# Mutating a nanobody against a response regulator receiver protein

The target is a response regulator receiver protein from Desulfovibrionales: MSQHRQRLFIVEDEERIRHNLLLFFEDYEDELEVRTAATAEEALERLREEQADICLVDMRLPGINGNEFIRIAGEMGYCEHYLLHTGSIDLLDPETLAEIGLTSDDAFIKPCDLHEILHRIRQLRQQSES

The starting nanobody, numbered sequentially like the target: EVQLVESGGGLVQPGGSLRLSCTASGMLENIELMGWYRQAPGNQRELAATILSDGITIYADSVKGRFTISRDKNTVYLQMNSLKPEDTAVYYCHLALRVGRRGPDEYWGQGTQVTVSS

Predicted complex (target, then binder):
Amino acid sequence: MSQHRQRLFIVEDEERIRHNLLLFFEDYEDELEVRTAATAEEALERLREEQADICLVDMRLPGINGNEFIRIAGEMGYCEHYLLHTGSIDLLDPETLAEIGLTSDDAFIKPCDLHEILHRIRQLRQQSES
Amino acid sequence: EVQLVESGGGLVQPGGSLRLSCTASGMLENIELMGWYRQAPGNQRELAATILSDGITIYADSVKGRFTISRDKNTVYLQMNSLKPEDTAVYYCHLALRVGRRGPDEYWGQGTQVTVSS
């Protein structure tokens, strides 16, 4: 079977949420290599140095917001796939998601069962491996 | 082969203005974006402003409302108004070209110093 881990990059400005995400995904370190940033600006710099397979992005970020981050990162090819982890219900309507190239399968409203995010990550891995 | 030439930096008082320019030359097909990053002493390089191939502009929060990025073909400009001491940094022109690969090729200027002090 494959030996390389999916590279997951999390952009989340709230330290407590960022920490809880790290703790959850550390149980899956044989599948995932996890990195985080508190701002889109930091994330862009670190992703320029080492890209990711999946970026999990909060839509509300200080400075460059999640939508703007996805536009830049998408143009640069920094992530293969984008997932949203957001408390902003307004940003989940189909028209809003379509503006950034995402569907409802890629969006997760806080709080959510983090196993749902893990399940989507695993689905995306299977799709890229076929 | 691809070269970026920056100009417009300098010393200015708080509240003042400067206009940076950067002209790209060489084989410049499929420009994905052009922009400006900045690096203050002791800090990491950070995005200040970028303009995408479709004309959308994106700004760091620290410069929104004060800086304006624009592009004319192969030249990108940064109009910096209401400058503050915290804007003091080396400003780097950034160019990304798509050449049909997963990630674009990135090019950087040599940097131009902007200093805001009384």

All structures and binding effects described here are predicted by computation, and none is measured.

## 1. Positions 54 and 58

The starting design is the incumbent, and it has no reliable pose from which to read contacts. What happens if its CDR2 takes D to E at position 54 and I to N at position 58?

Prediction: Computed binding goes down. The candidate's placement is also uncertain, so contacts offer no explanation.

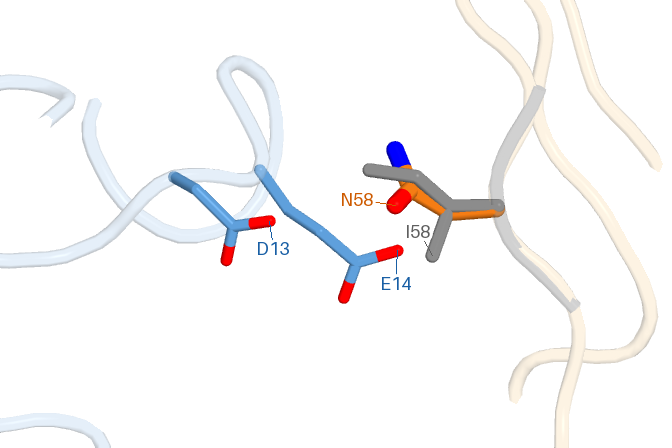
I to N at position 58 near target D13 and E14, with the old binder laid onto the new pose; old side chains are gray, new ones orange and target residues blue. Here and below, any dashes link polar atoms that lie close in one sampled model; some don't hold up in repeat predictions, and the text doesn't count them.

## 2. Position 52

The binder's L52, also in CDR2, has no known partner yet. How does the more polar ring introduced by L to H at position 52 fare?

Prediction: Down goes computed binding, again without a trustworthy pose to show why. The starting design stays.

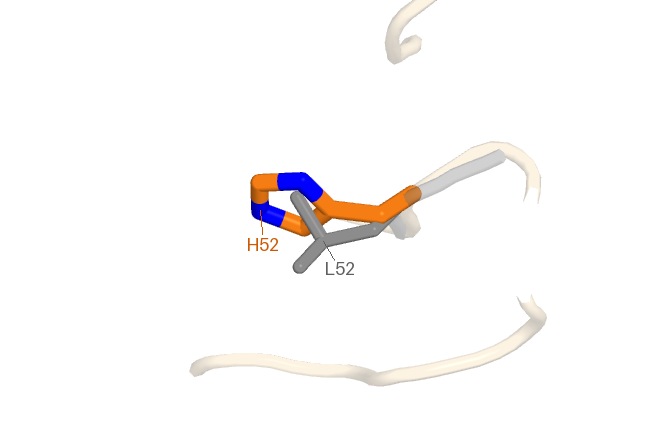
L to H at position 52, with the old binder laid onto the new pose and no target residue near enough to draw.

## 3. Positions 52 and 104

Neither L52 nor the CDR3 residue P104 has established contacts. What comes of combining L to R at position 52 with P to S at position 104?

Prediction: Computed binding goes down, and the pose remains unresolved. Both candidates that replace L52 with something polar lose, though here the CDR3 mutation could be responsible.

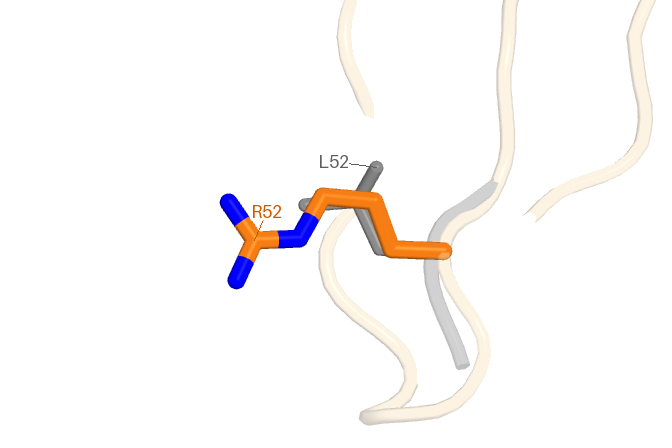
L to R at position 52, with the old binder laid onto the new pose and no target residue within drawing range.

## 4. Positions 56 and 104

The partners of the binder's I56 and P104 are likewise unknown. What about I to F at position 56, in CDR2, together with P to V at position 104?

Prediction: Computed binding goes up, and this candidate becomes the incumbent. A credible pose appears, with F56 lying against target R71 and V104 against target M76, both helix residues. An aromatic ring suits arginine's long side chain and flat tip, while valine suits nonpolar methionine. Either mutation, or both, may account for the gain.

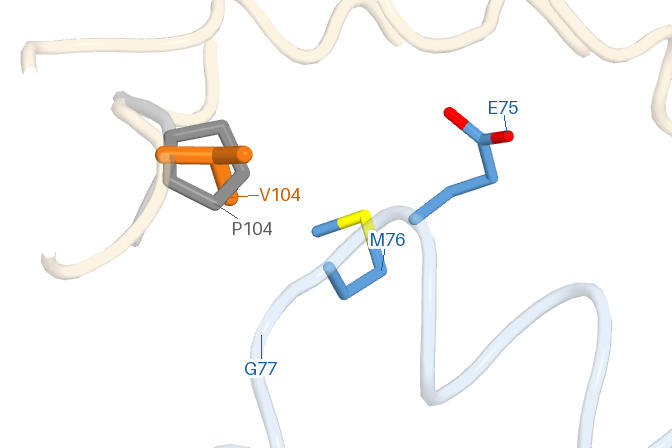
P to V at position 104, beside target E75, M76 and G77.

## 5. Positions 33 and 56

In the incumbent, L33 of CDR1 rests against target M76, and F56 against target R71. What is the effect of two smaller side chains, L to A at position 33 and F to V at position 56?

Prediction: Computed binding goes down sharply, and no dependable pose survives. Lost nonpolar contact is the likely cause, but the two mutations cannot be judged separately.

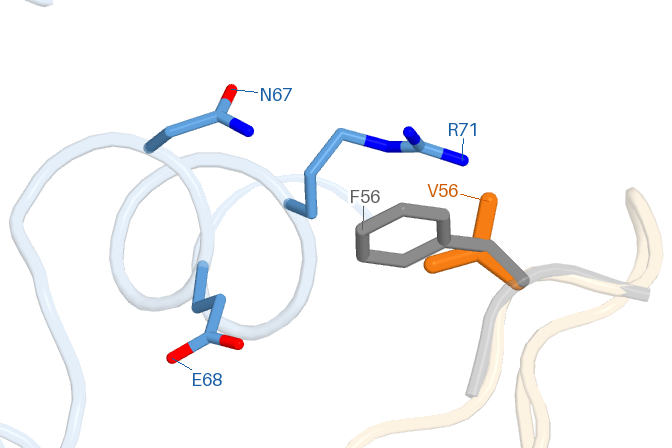
F to V at position 56, laid onto the incumbent's pose near target N67, E68 and R71.

## 6. Position 56

The binder's F56 sets its ring against target R71. How does F to P at position 56 compare?

Prediction: The incumbent stays, because computed binding goes down. P56 only grazes R71, and a new contact between binder L47 and target I64 does not compensate. Proline probably offers too little surface, and it also constrains the loop's backbone.

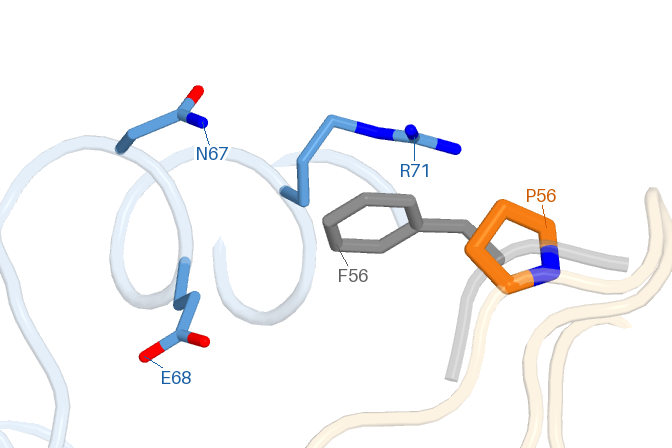
F to P at position 56, near target N67, E68 and R71.

## 7. Positions 53 and 100

The binder's S53, in CDR2, just brushes target E75, while G100, in CDR3, has no lasting contact. What follows from S to K at position 53 with G to T at position 100?

Prediction: Computed binding goes down and the pose becomes uncertain, although lysine might seem a natural partner for glutamate. It may not fit here, or CDR3 may need glycine's flexibility.

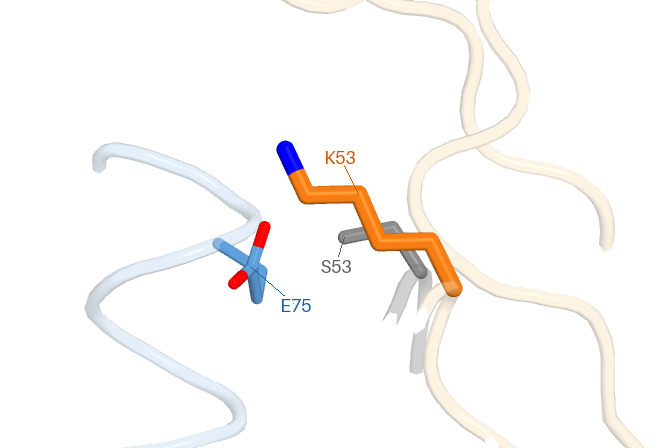
S to K at position 53, beside target E75.

## 8. Position 96

A96, in the binder's CDR3, touches target M76. What does the extra nonpolar bulk of A to L at position 96 do?

Prediction: Computed binding goes down a long way, leaving no reliable pose. Binder L33 and V104 already contact the same methionine, so there is probably room here only for a small side chain.

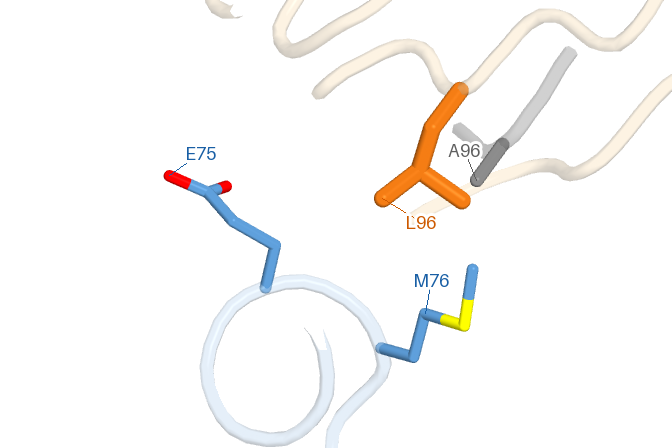
A to L at position 96, next to target E75 and M76.

## 9. Position 54

The binder's D54 forms a salt bridge with target R71. How does D to L at position 54, similar in shape but nonpolar, perform?

Prediction: By a wide margin, computed binding goes down, and the binder can no longer be placed with confidence. Leucine cannot pair with arginine's charge, which suggests that the bridge matters.

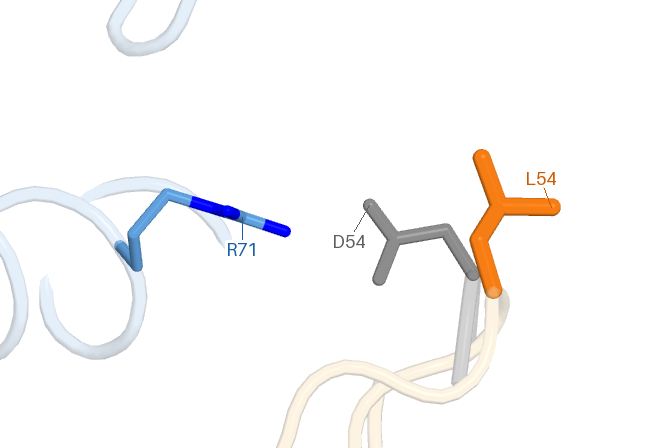
D to L at position 54, laid onto the incumbent's pose beside target R71.

## 10. Position 58

The binder's I58 nestles among target I64, in a loop, and E68 and I72, in a helix. What happens with H in its place, I to H at position 58?

Prediction: Computed binding goes down steeply, with no convincing pose. A flat, polar ring probably fits poorly between the target's isoleucines. The earlier loss with polar N here is consistent, though that candidate had another mutation.

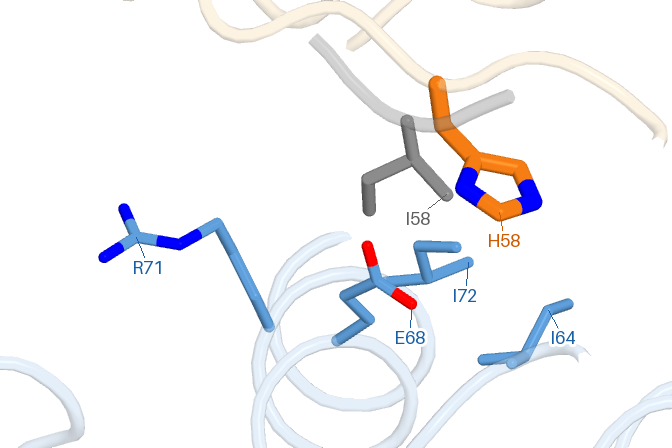
I to H at position 58, among target I64, E68, R71 and I72.

## 11. Positions 53 and 56

Binder S53 lightly touches target E75, and F56 leans on target R71. What results from S to Y at position 53 and F to D at position 56?

Prediction: The pose turns doubtful and computed binding goes down. Aspartate could in principle pair with R71, but it gives up the ring's surface, and tyrosine may crowd position 53. Either could explain the loss.

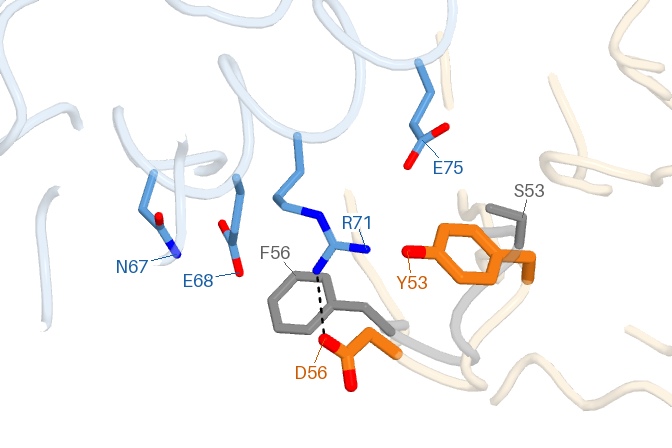
F to D at position 56 and S to Y at position 53, with target N67, E68, R71 and E75.

## 12. Position 54

The incumbent retains the salt bridge from D54 to target R71. How does D to T at position 54, small and polar but neutral, fare?

Prediction: Computed binding goes down heavily, and the pose is again unreliable. With both L and T losing, the negative charge appears to be what counts. E keeps that charge, but it was tested only alongside another mutation, before any pose was established.

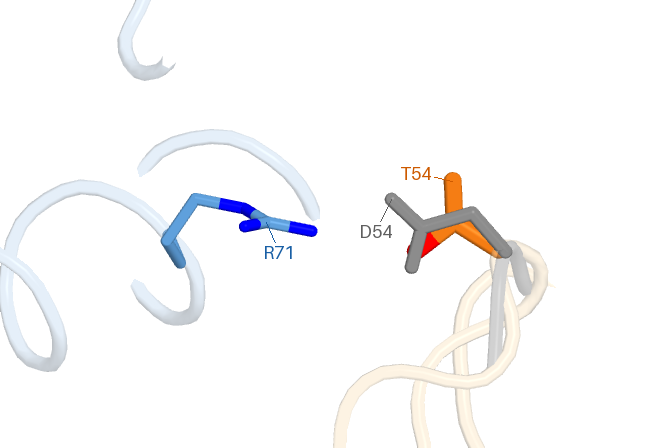
D to T at position 54, laid onto the incumbent's pose near target R71.

## 13. Position 32

E32, in the binder's CDR1, sits close to target E75, which is also negative. What does E to R at position 32 bring?

Prediction: Computed binding goes up, making this the new incumbent. R32 lies along E75 and forms a salt bridge with it. Binder R98 loses its hydrogen bond to the E75 backbone, but turning repulsion into attraction apparently outweighs that cost.

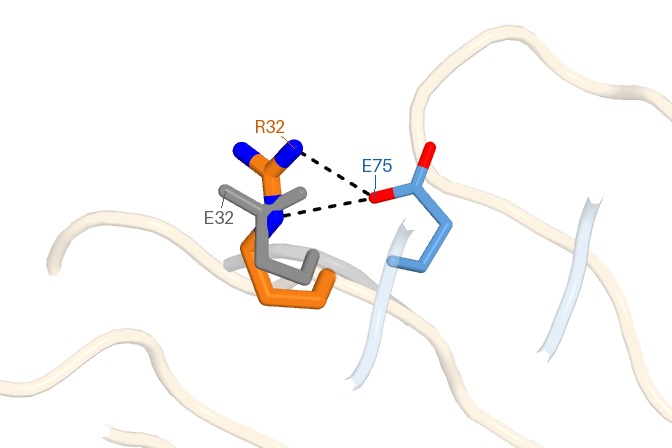
E to R at position 32, beside target E75.

## 14. Position 106

The binder's E106, in CDR3, touches target R48 and M76 and makes a salt bridge with R48. What is the effect of E to Y at position 106?

Prediction: Computed binding goes down markedly, and no firm pose remains. An aromatic ring can lie against arginine, but here it probably cannot replace the charge pairing, and it may be too bulky.

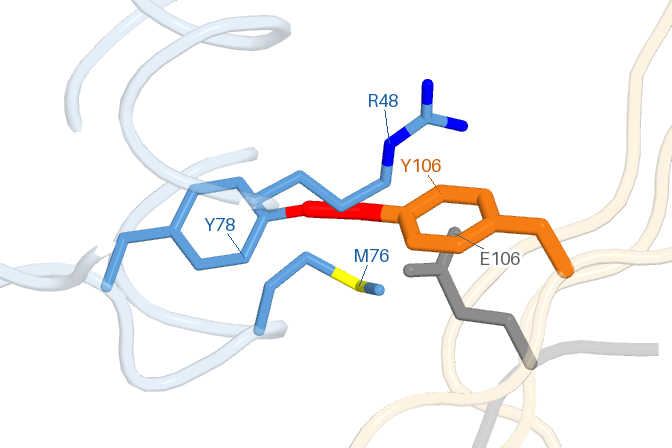
E to Y at position 106, near target R48, M76 and Y78.

## 15. Positions 33 and 59

Binder L33 contacts target M76, whereas Y59, in CDR2, has no consistent partner. How do L to N at position 33 and Y to W at position 59 fare together?

Prediction: The candidate loses its well-defined pose, and computed binding goes down greatly. Polar asparagine is a plausible mismatch for methionine. Both candidates lacking L33 lose heavily, but each carries another mutation, so its role remains an inference.

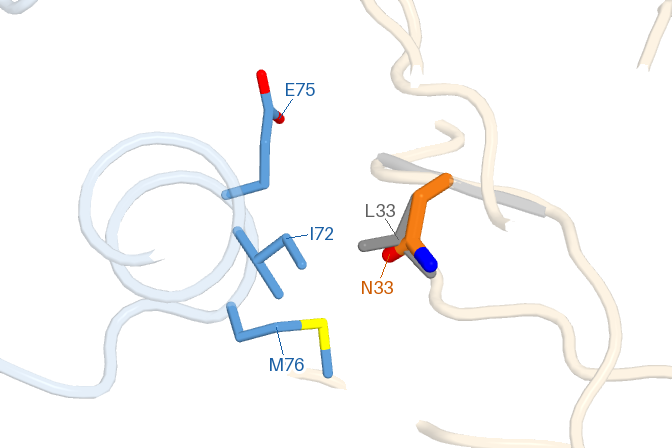
L to N at position 33, laid onto the incumbent's pose by target I72, E75 and M76.

## 16. Position 58

In the present incumbent, I58 touches target E68 and I72. What comes of removing one carbon, with I to V at position 58?

Prediction: Computed binding goes up, and the candidate takes over as incumbent. V58 keeps those contacts and also reaches target I64, while binder F56 now touches target E68. Unlike H or N, valine remains nonpolar, and its smaller size may let CDR2 settle closer.

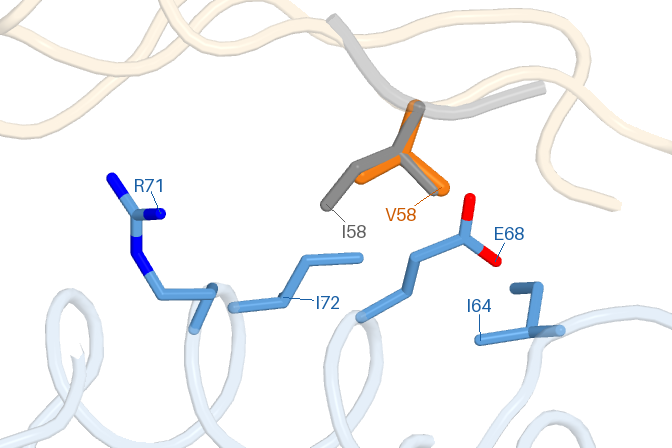
I to V at position 58, among target I64, E68, R71 and I72.

## 17. Position 32

The binder's R32 lies against target E75 and forms a salt bridge with it. How does neutral glutamine compare, with R to Q at position 32?

Prediction: Computed binding goes down substantially. Q32 makes a hydrogen bond to E75, but the salt bridge and close packing are gone. This suggests that arginine contributes an attraction of its own, beyond relieving the original repulsion.

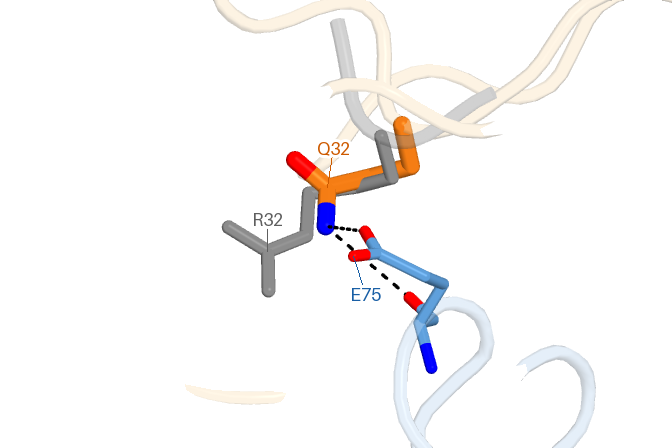
R to Q at position 32, next to target E75.

## What the predictions favor

The best design is candidate 16: EVQLVESGGGLVQPGGSLRLSCTASGMLENIRLMGWYRQAPGNQRELAATILSDGFTVYADSVKGRFTISRDKNTVYLQMNSLKPEDTAVYYCHLALRVGRRGVDEYWGQGTQVTVSS

It carries E to R at position 32, I to F at position 56, I to V at position 58 and P to V at position 104. Its computed binding is far above that of the start, and its interface is predicted with confidence.

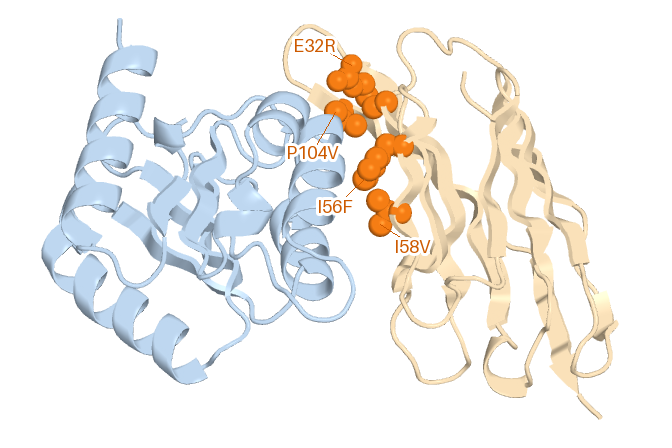
The final complex, with the target pale blue, the binder pale orange and side chains that differ from the start as orange spheres.

The predictions favor opposite charges for the target's charged helix residues: binder R32 for E75, D54 for R71 and E106 for R48. Every neutral replacement tried for these three lowers computed binding sharply.

They also favor nonpolar side chains of fitting size. Target M76 is met by binder L33, a small A96 and V104. The patch of target I64, E68 and I72 prefers compact V58, and target E68 and R71 suit aromatic F56. Binder L52 rests against target R71 and E75. Three further contacts go untested: binder T50 with target I72, framework D61 with target G63, and a hydrogen bond from framework Y37 to target R48.

The predictions argue against a negative charge at binder position 32, extra bulk at 96, a polar ring at 58 and loss of the ring at 56. More tentatively, they discourage polar residues at 52, large ones at 53, and small or polar ones at 33.